The target was a DUF1905 domain-containing protein from a Saprospiraceae bacterium.

Target sequence: MNQVSFISVLSQFESSTLWGWHFLVPSTIAAQFVNGKDRRVICTINEIKLHCALMPNKETWFIMINQGVQKKLGVALNSEISVLIEKDTSKYGMPIPEEFQEVLLQDPDADRYFHKLTPGKQRSLLYIIGKVKNSESRIRKSLAIADHLTANKGEIDYKMLNEALKEYNRM

Starting minibinder: MSKELNKLISELEDIADYDDWVPQIIELVMEVDPSNLKEVIKELKKFVKKLKKLGSKDSLEIAEIAQKFIKLFKKFKKKQ

Predicted complex (target, then binder):
């Protein structure tokens, strides 16, 4: 597997709930991993694996670090970081939470509907589950999503899903 | 609002394979309700400003969709 190491610096765009940190990727390194619109990579920093996309900015590239990863890394803003980058060949381009994997194992209809979704839709759902640290909360979100997919025959209604997520969280 | 919201989210998801900002935007807009409309619009405006500054073809495409969310949510804010 092709892996490349480089040094970068953690930076912050602008303070907001949408924004986290980012770091630049040298263009010569980024070019090794971009295949058309497929820009998915895995970056390892301090033994933390980050499933992410190379993001273009004119003649440079960057990778975003969300607030959850930021907390796990425990490094200061403007610190130098050592990055090991490789192509992401994983099934979803994002980790599947064990709780969701178990829910799908127990619910074949939800499993079938989830796997018929486009990769982007799959990642959106996995993000919702994976961002919380509490396993019980991940179970509740997984059940809400599985039930939503089954009830709507594989379609996602985000307003209804959001209401279902709130409802299951109160259980 | 639900049909229009789902259409705009689907437009974002069509480009999600190469952009890690999309899931965060989807989460923000799916949680919108009358009590947080103003804050959601404010956050989307910040996002649009950043994407326009980046200036790539893909970031401008996302900015355009985010502006459609802002327009939609301003309509519902006025109805309140």
């Amino acid at each position: 597997m092709n892996q490349v190491s480089f040094i970068s610096v953690l930076s912050q765009f602008e303070s907001s709930t949408l924004w986290g940190w980012h770091f630049l990727v040298p263009s010569t390194i980024a070019a090794q991993f971009v295949n058309g619109k497929d820009r998915r990579v895995i970056c390892t920093i301090n033994e933390i694996k980050l499933h992410c996309a190379l993001m273009p900015n004119k003649e440079t590239w960057f990778i975003m670090i969300n607030q959850g990863v930021q907390k796990k890394l425990g490094v200061a803003l403007n610190s130098e970081i050592s990055v090991l980058i490789e192509k992401d060949t994983s099934k979803y381009g994002m980790p599947i939470p064990e709780e969701f994997q178990e829910v799908l194992l127990q619910d074949p209809d939800a499993d079938r509907y989830f796997h018929k979704l486009t990769p982007g839709k799959q990642r959106s759902l996995l993000y919702i589950i994976g961002k919380v640290k509490n396993s019980e909360s991940r179970i509740r979100k997984s059940l809400a999503i599985a039930d939503h997919l089954t009830a709507n025959k594989g379609e996602i209604d985000y307003k209804m899903l959001n209401e279902a997520l709130k409802e299951y969280n109160r259980m | 609002m639900s049909k229009e919201l789902n259409k705009l989210i689907s437009e974002l998801e069509d480009i999600a394979d190469y952009d890690d900002w999309v899931p965060q935007i989807i989460e923000l807009v799916m949680e919108v309700d009358p009590s947080n409309l103003k804050e959601v619009i404010k956050e989307l405006k910040k996002f649009v400003k950043k994407l326009k500054k980046l200036g790539s073809k893909d970031s401008l495409e996302i900015a355009e969709i985010a502006q459609k969310f802002i327009k939609l949510f301003k309509k519902f804010k006025k109805k309140q």

Every structure here, and every judgment of whether binding rose, fell or held, was computed rather than measured.

## Position 20

We began with D20F, in the binder's second helix. Asp20 had formed a salt bridge with the target's Arg40, touched its Cys52 and Ala53, and hydrogen-bonded to the Ala53 backbone.

The predicted binding call was a gain, and this mutant became the parent sequence. Phe20 lay against the target's Trp19, Met64 and Asn66. Burying a ring in that largely hydrophobic patch probably repaid the lost polar contacts.

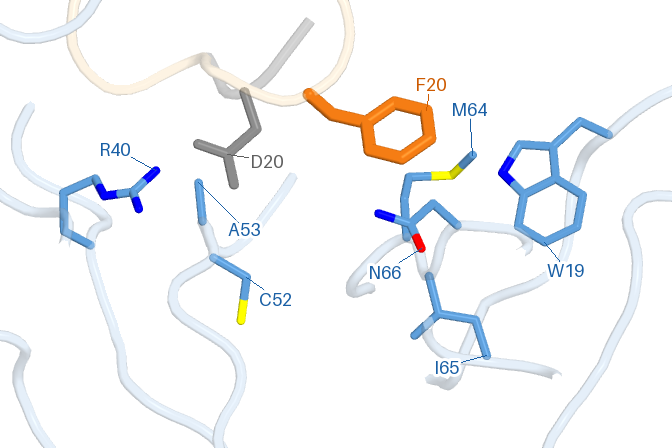
D20F, with the old side chain gray, the new one orange, and target residues including Trp19, Arg40, Met64 and Asn66 blue. Throughout, dashed lines are the polar contacts of just the one model drawn; only those that persist from model to model count as bonds in the text.

## Positions 5 and 54

Next came L5E and L54M, in the first and third helices. The leucines had touched the target's Lys159 and Phe13, respectively.

If I had to sum up the prediction in a word, it'd be worse. Glu5 paired with the target's Lys159, and Met54 met its Phe62. A new salt bridge was evidently not enough, though neither substitution could be blamed alone.

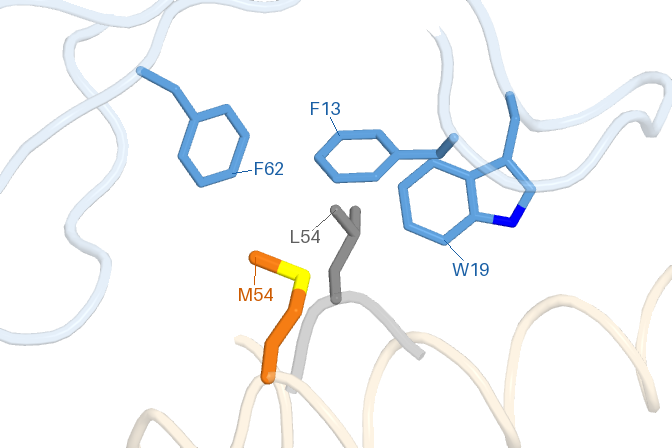
L54M beside the target's Phe13, Trp19 and Phe62.

## Position 18

Y18L replaced a binder loop tyrosine that had no consistent contact with the target.

Predicted binding verdict: worsened. Leu18 reached the target's Arg39, so the contacts offered no clear explanation. Perhaps the tyrosine helped shape the loop.

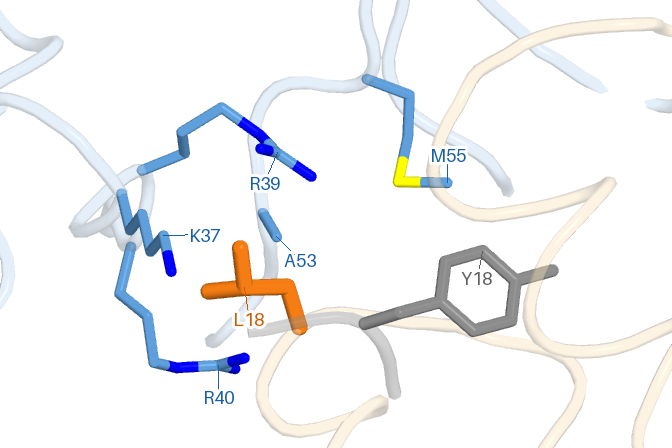
L18 of the Y18L mutant near the target's Lys37, Arg39 and Met55.

## Position 54

L54G removed the binder side chain that rested on the target's Phe13.

Carrying L54G, the modelled complex appeared less stable than with the parent sequence. Gly54 only grazed the target's Asn57. Glycine offers no side chain for packing and tends to loosen helices, and either effect could have mattered.

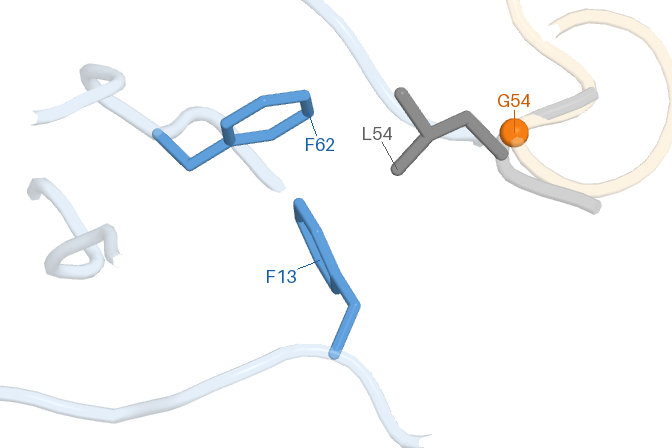
L54G with the target's Phe13 and Phe62.

## Positions 19 and 50

This mutant combined D19E and K50E. The binder's Asp19 had no persistent partner, while its Lys50 leaned on the target's Leu18.

The computed call was no change, so the parent sequence stayed. Glu19 formed a salt bridge with the target's Arg39, and Glu50 touched its Ser15 and Trp19. Both positions may have been tolerant, or the effects may have cancelled.

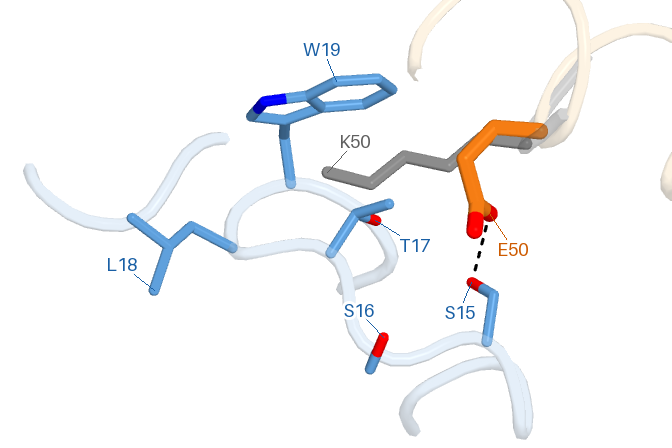
K50E near the target's Ser15, Leu18 and Trp19.

## Positions 2 and 18

Then came S2Y with Y18E. The binder's Ser2 had hydrogen-bonded to the target's Asp157, while its Tyr18 lacked a regular contact.

In a word, the prediction was worse. Tyr2 touched the target's Lys159 and Glu18 its Met55, but the Asp157 bond vanished, as did contacts from the binder's Leu5 and Val32 to Lys159. Those losses, the missing loop tyrosine, or both could have been responsible.

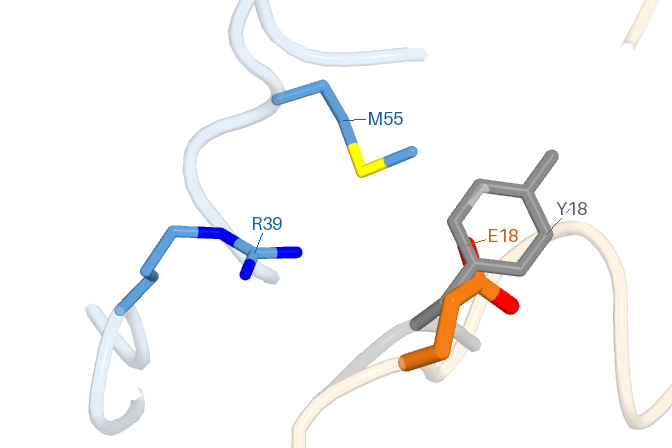
Y18E beside the target's Arg39 and Met55.

## Position 9

I9Y changed a first-helix isoleucine that sat against the target's Tyr158.

The modelled verdict on binding: worsened. Tyr9 kept that contact, but the binder's Leu5 and Val32 lost the target's Lys159, and its Glu13 lost the target's Gly120. I suspect the larger ring nudged its neighbors out of place.

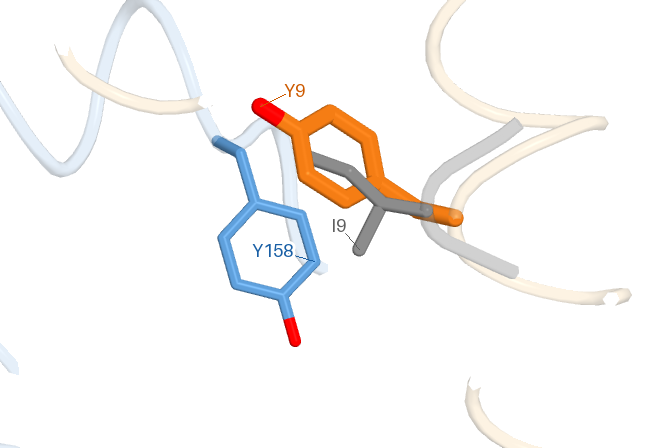
I9Y next to the target's Tyr158.

## Positions 9, 23 and 27

Here I9W, P23N and E27K came together. The binder's Ile9 had touched the target's Tyr158, Pro23 its Tyr127, and Glu27 had formed a salt bridge with its Lys131.

With these substitutions, the complex was predicted to be far less stable. No reliable pose emerged, leaving no contacts to read. Bulk at position 9 and a lysine facing a lysine were plausible culprits, but neither was isolated.

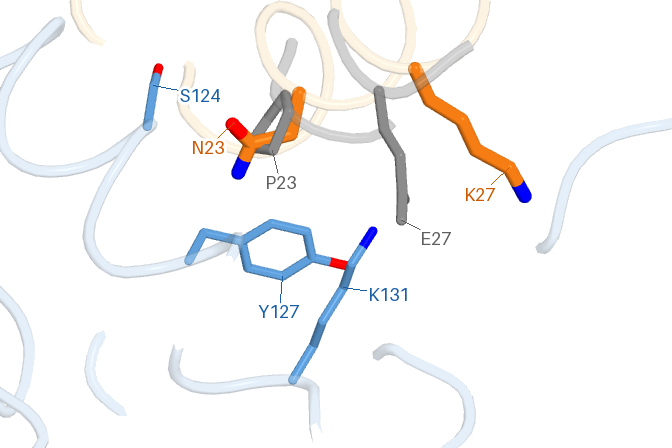
E27K and P23N with the target's Ser124, Tyr127 and Lys131.

## Position 13

E13P replaced a first-helix glutamate that touched the target's Gly120, formed a salt bridge with its Lys121, and hydrogen-bonded to its Ser124 and Tyr158.

The predicted call was a large loss. Pro13 held no lasting contact with the target. Proline could supply neither the charge nor those hydrogen bonds, and it may also have distorted the helix.

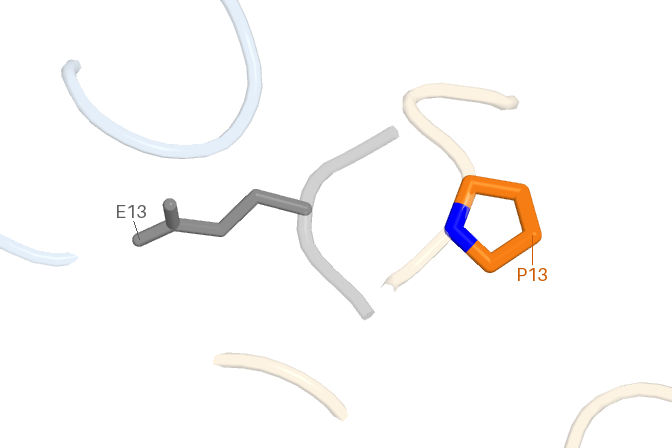
E13P, with the old binder laid onto the new pose.

## Position 46

K46E reversed a charge in the binder's third helix, where Lys46 had no regular target partner.

My one word for this prediction would be better, and K46E joined the parent sequence. Glu46 merely brushed the target's Leu18. Elsewhere, the binder's Glu13, Asp17 and Tyr18 gained contacts with the target's Ser124, Met55 and Met94, respectively. The benefit was perhaps indirect, since the local contact hardly explained it.

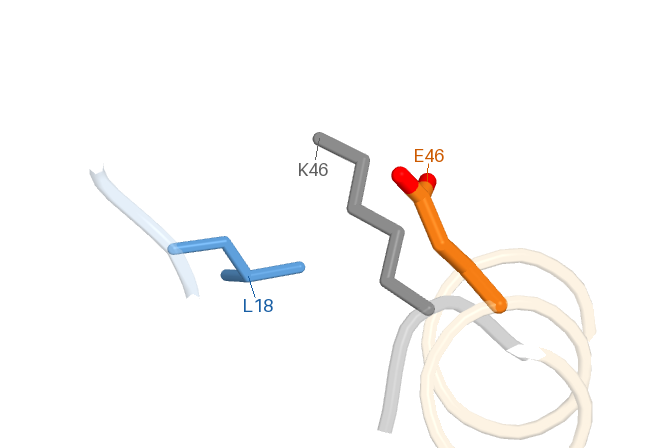
K46E near the target's Leu18.

## Positions 17 and 23

D17N and P23H followed. Asp17, in the binder's loop, had touched the target's Met55, and Pro23, in the second helix, its Tyr127.

Computed binding verdict: improved, and both were carried forward. Asn17 hydrogen-bonded to the backbone of the target's Lys37 and Arg39, while His23 lay against its Met94, Arg123 and Tyr127. An amide can donate hydrogen bonds as well as accept them, and histidine offers a broader face than proline. Either might have helped.

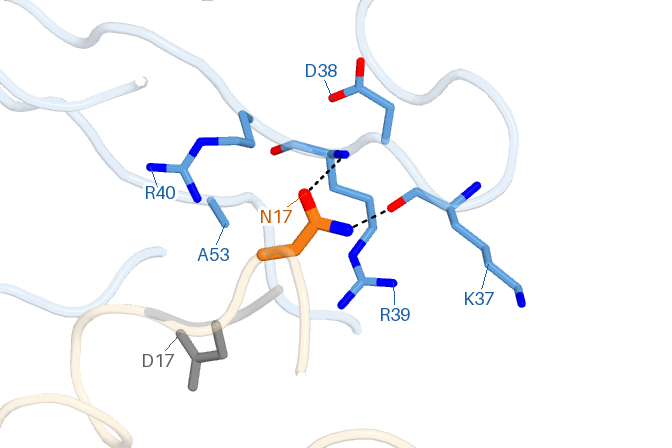
D17N near the target's Lys37, Asp38 and Arg39, with the old binder laid onto the new pose.

## Positions 2, 5 and 21

This mutant carried S2N, L5I and W21F. The binder's Ser2 had hydrogen-bonded to the target's Asp157, Leu5 had touched its Lys159, and Trp21 had nestled against its Trp19, Met55 and Met64.

The modelled complex appeared more stable, and all three entered the parent sequence. Asn2 kept the hydrogen bond and also reached the target's Lys159, which Ile5 released. Phe21 retained the tryptophan's partners, and the binder's Phe20 regained the target's Trp19. The smaller ring may have let both aromatics settle, but the credit belonged to the trio.

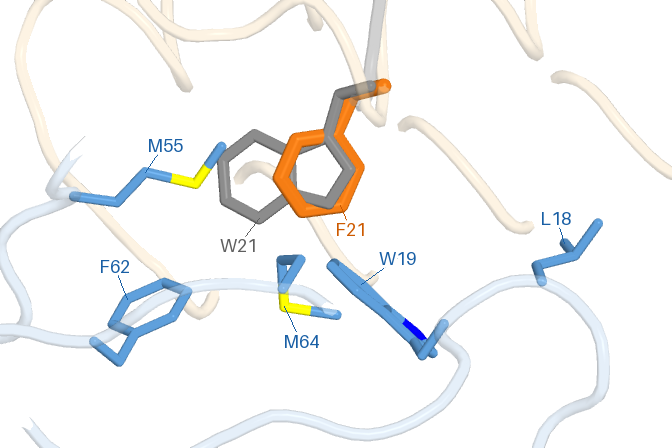
W21F among the target's Trp19, Met55 and Met64.

## Position 13 again

E13D shortened the binder glutamate that engaged the target's Gly120, Lys121, Ser124 and Tyr158.

The call on predicted binding was a loss. Asp13 kept the hydrogen bonds to the target's Ser124 and Tyr158, but lost the Lys121 salt bridge and the packing against Tyr158. Reach apparently mattered as well as charge.

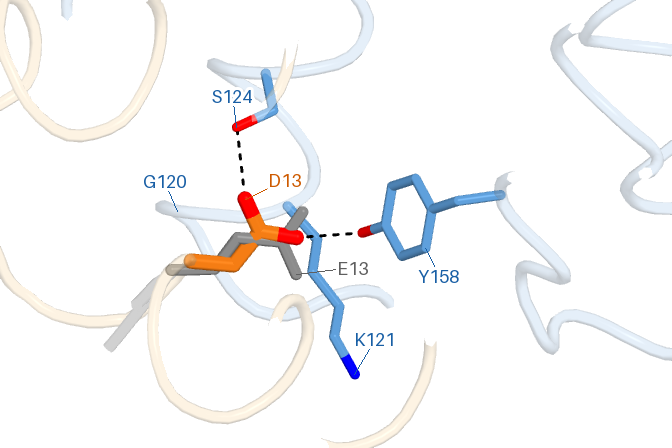
E13D with the target's Gly120, Lys121, Ser124 and Tyr158.

## Position 18 again

Y18K replaced the binder's loop tyrosine, which by now rested on the target's Met55.

Summed up briefly, the prediction was far worse. Lys18 still touched that methionine but brought a positive charge close to the target's Arg39. Repulsion probably compounded the loss of the ring, since the mutants with leucine or glutamate here had also declined.

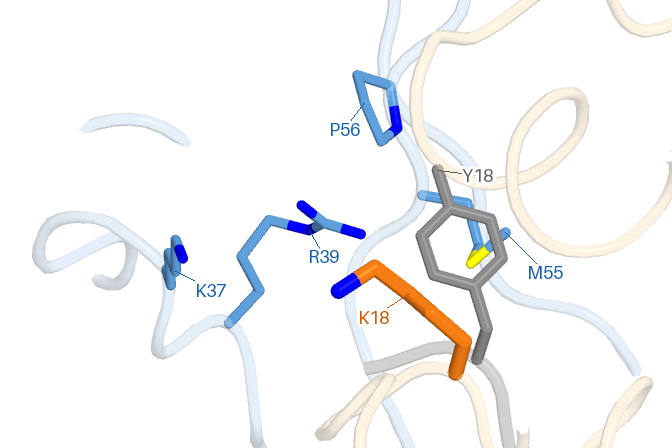
Y18K beside the target's Arg39 and Met55.

## Positions 16, 31 and 47

A16P, E31K and F47L arrived together. The binder's Ala16 had skimmed the target's Arg40, Glu31 had formed a salt bridge with its Lys166, and Phe47 had touched its Leu18.

Predicted binding verdict: steady, so the parent sequence remained. Pro16 had no consistent partner, Lys31 just reached the target's Asn162, and Leu47 met its Trp19. The lost salt bridge seemed dispensable, at least in this combination.

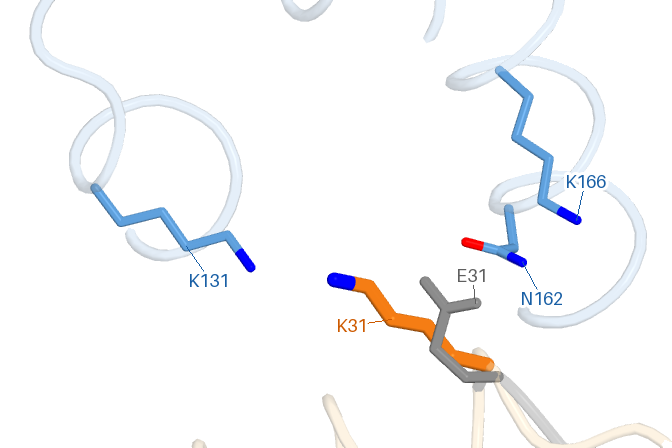
E31K near the target's Lys131, Asn162 and Lys166.

## What the predictions favored

The best design carried S2N, L5I, D17N, D20F, W21F, P23H and K46E. It had a confidently modelled interface and was predicted to bind far better than the start.

Final sequence: MNKEINKLISELEDIANYDFFVHQIIELVMEVDPSNLKEVIKELKEFVKKLKKLGSKDSLEIAEIAQKFIKLFKKFKKKQ

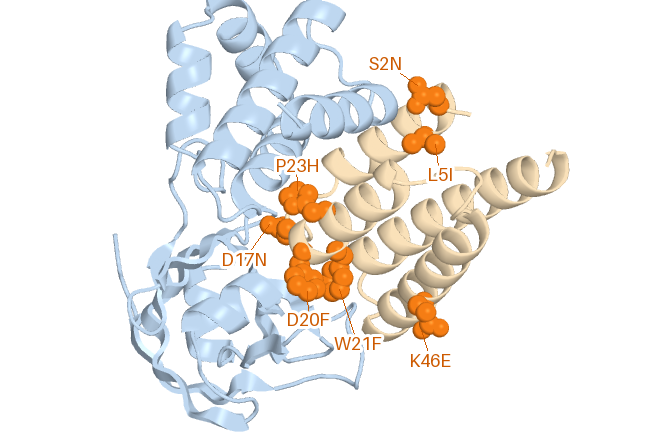
The final complex, with the target pale blue, the binder pale orange, and side chains that differed from the start as orange spheres.

So what did this target want? The predictions favored aromatic rings at binder positions 20 and 21, against the target's Trp19, Met55 and Met64, with Leu54 packing nearby. They also favored a full-length glutamate at 13, reaching the target's Lys121, Ser124 and Tyr158, with a compact isoleucine at 9.

Tyrosine at binder position 18 and glutamate at 46 were preferred for less obvious reasons. The binder's Asn2, Asn17 and His23 were supported only in combinations, and its Glu27 kept a salt bridge to the target's Lys131.

The predictions argued against bulky rings at binder position 9, proline or aspartate at 13, glycine at 54, and especially a positive charge at 18 beside the target's Arg39.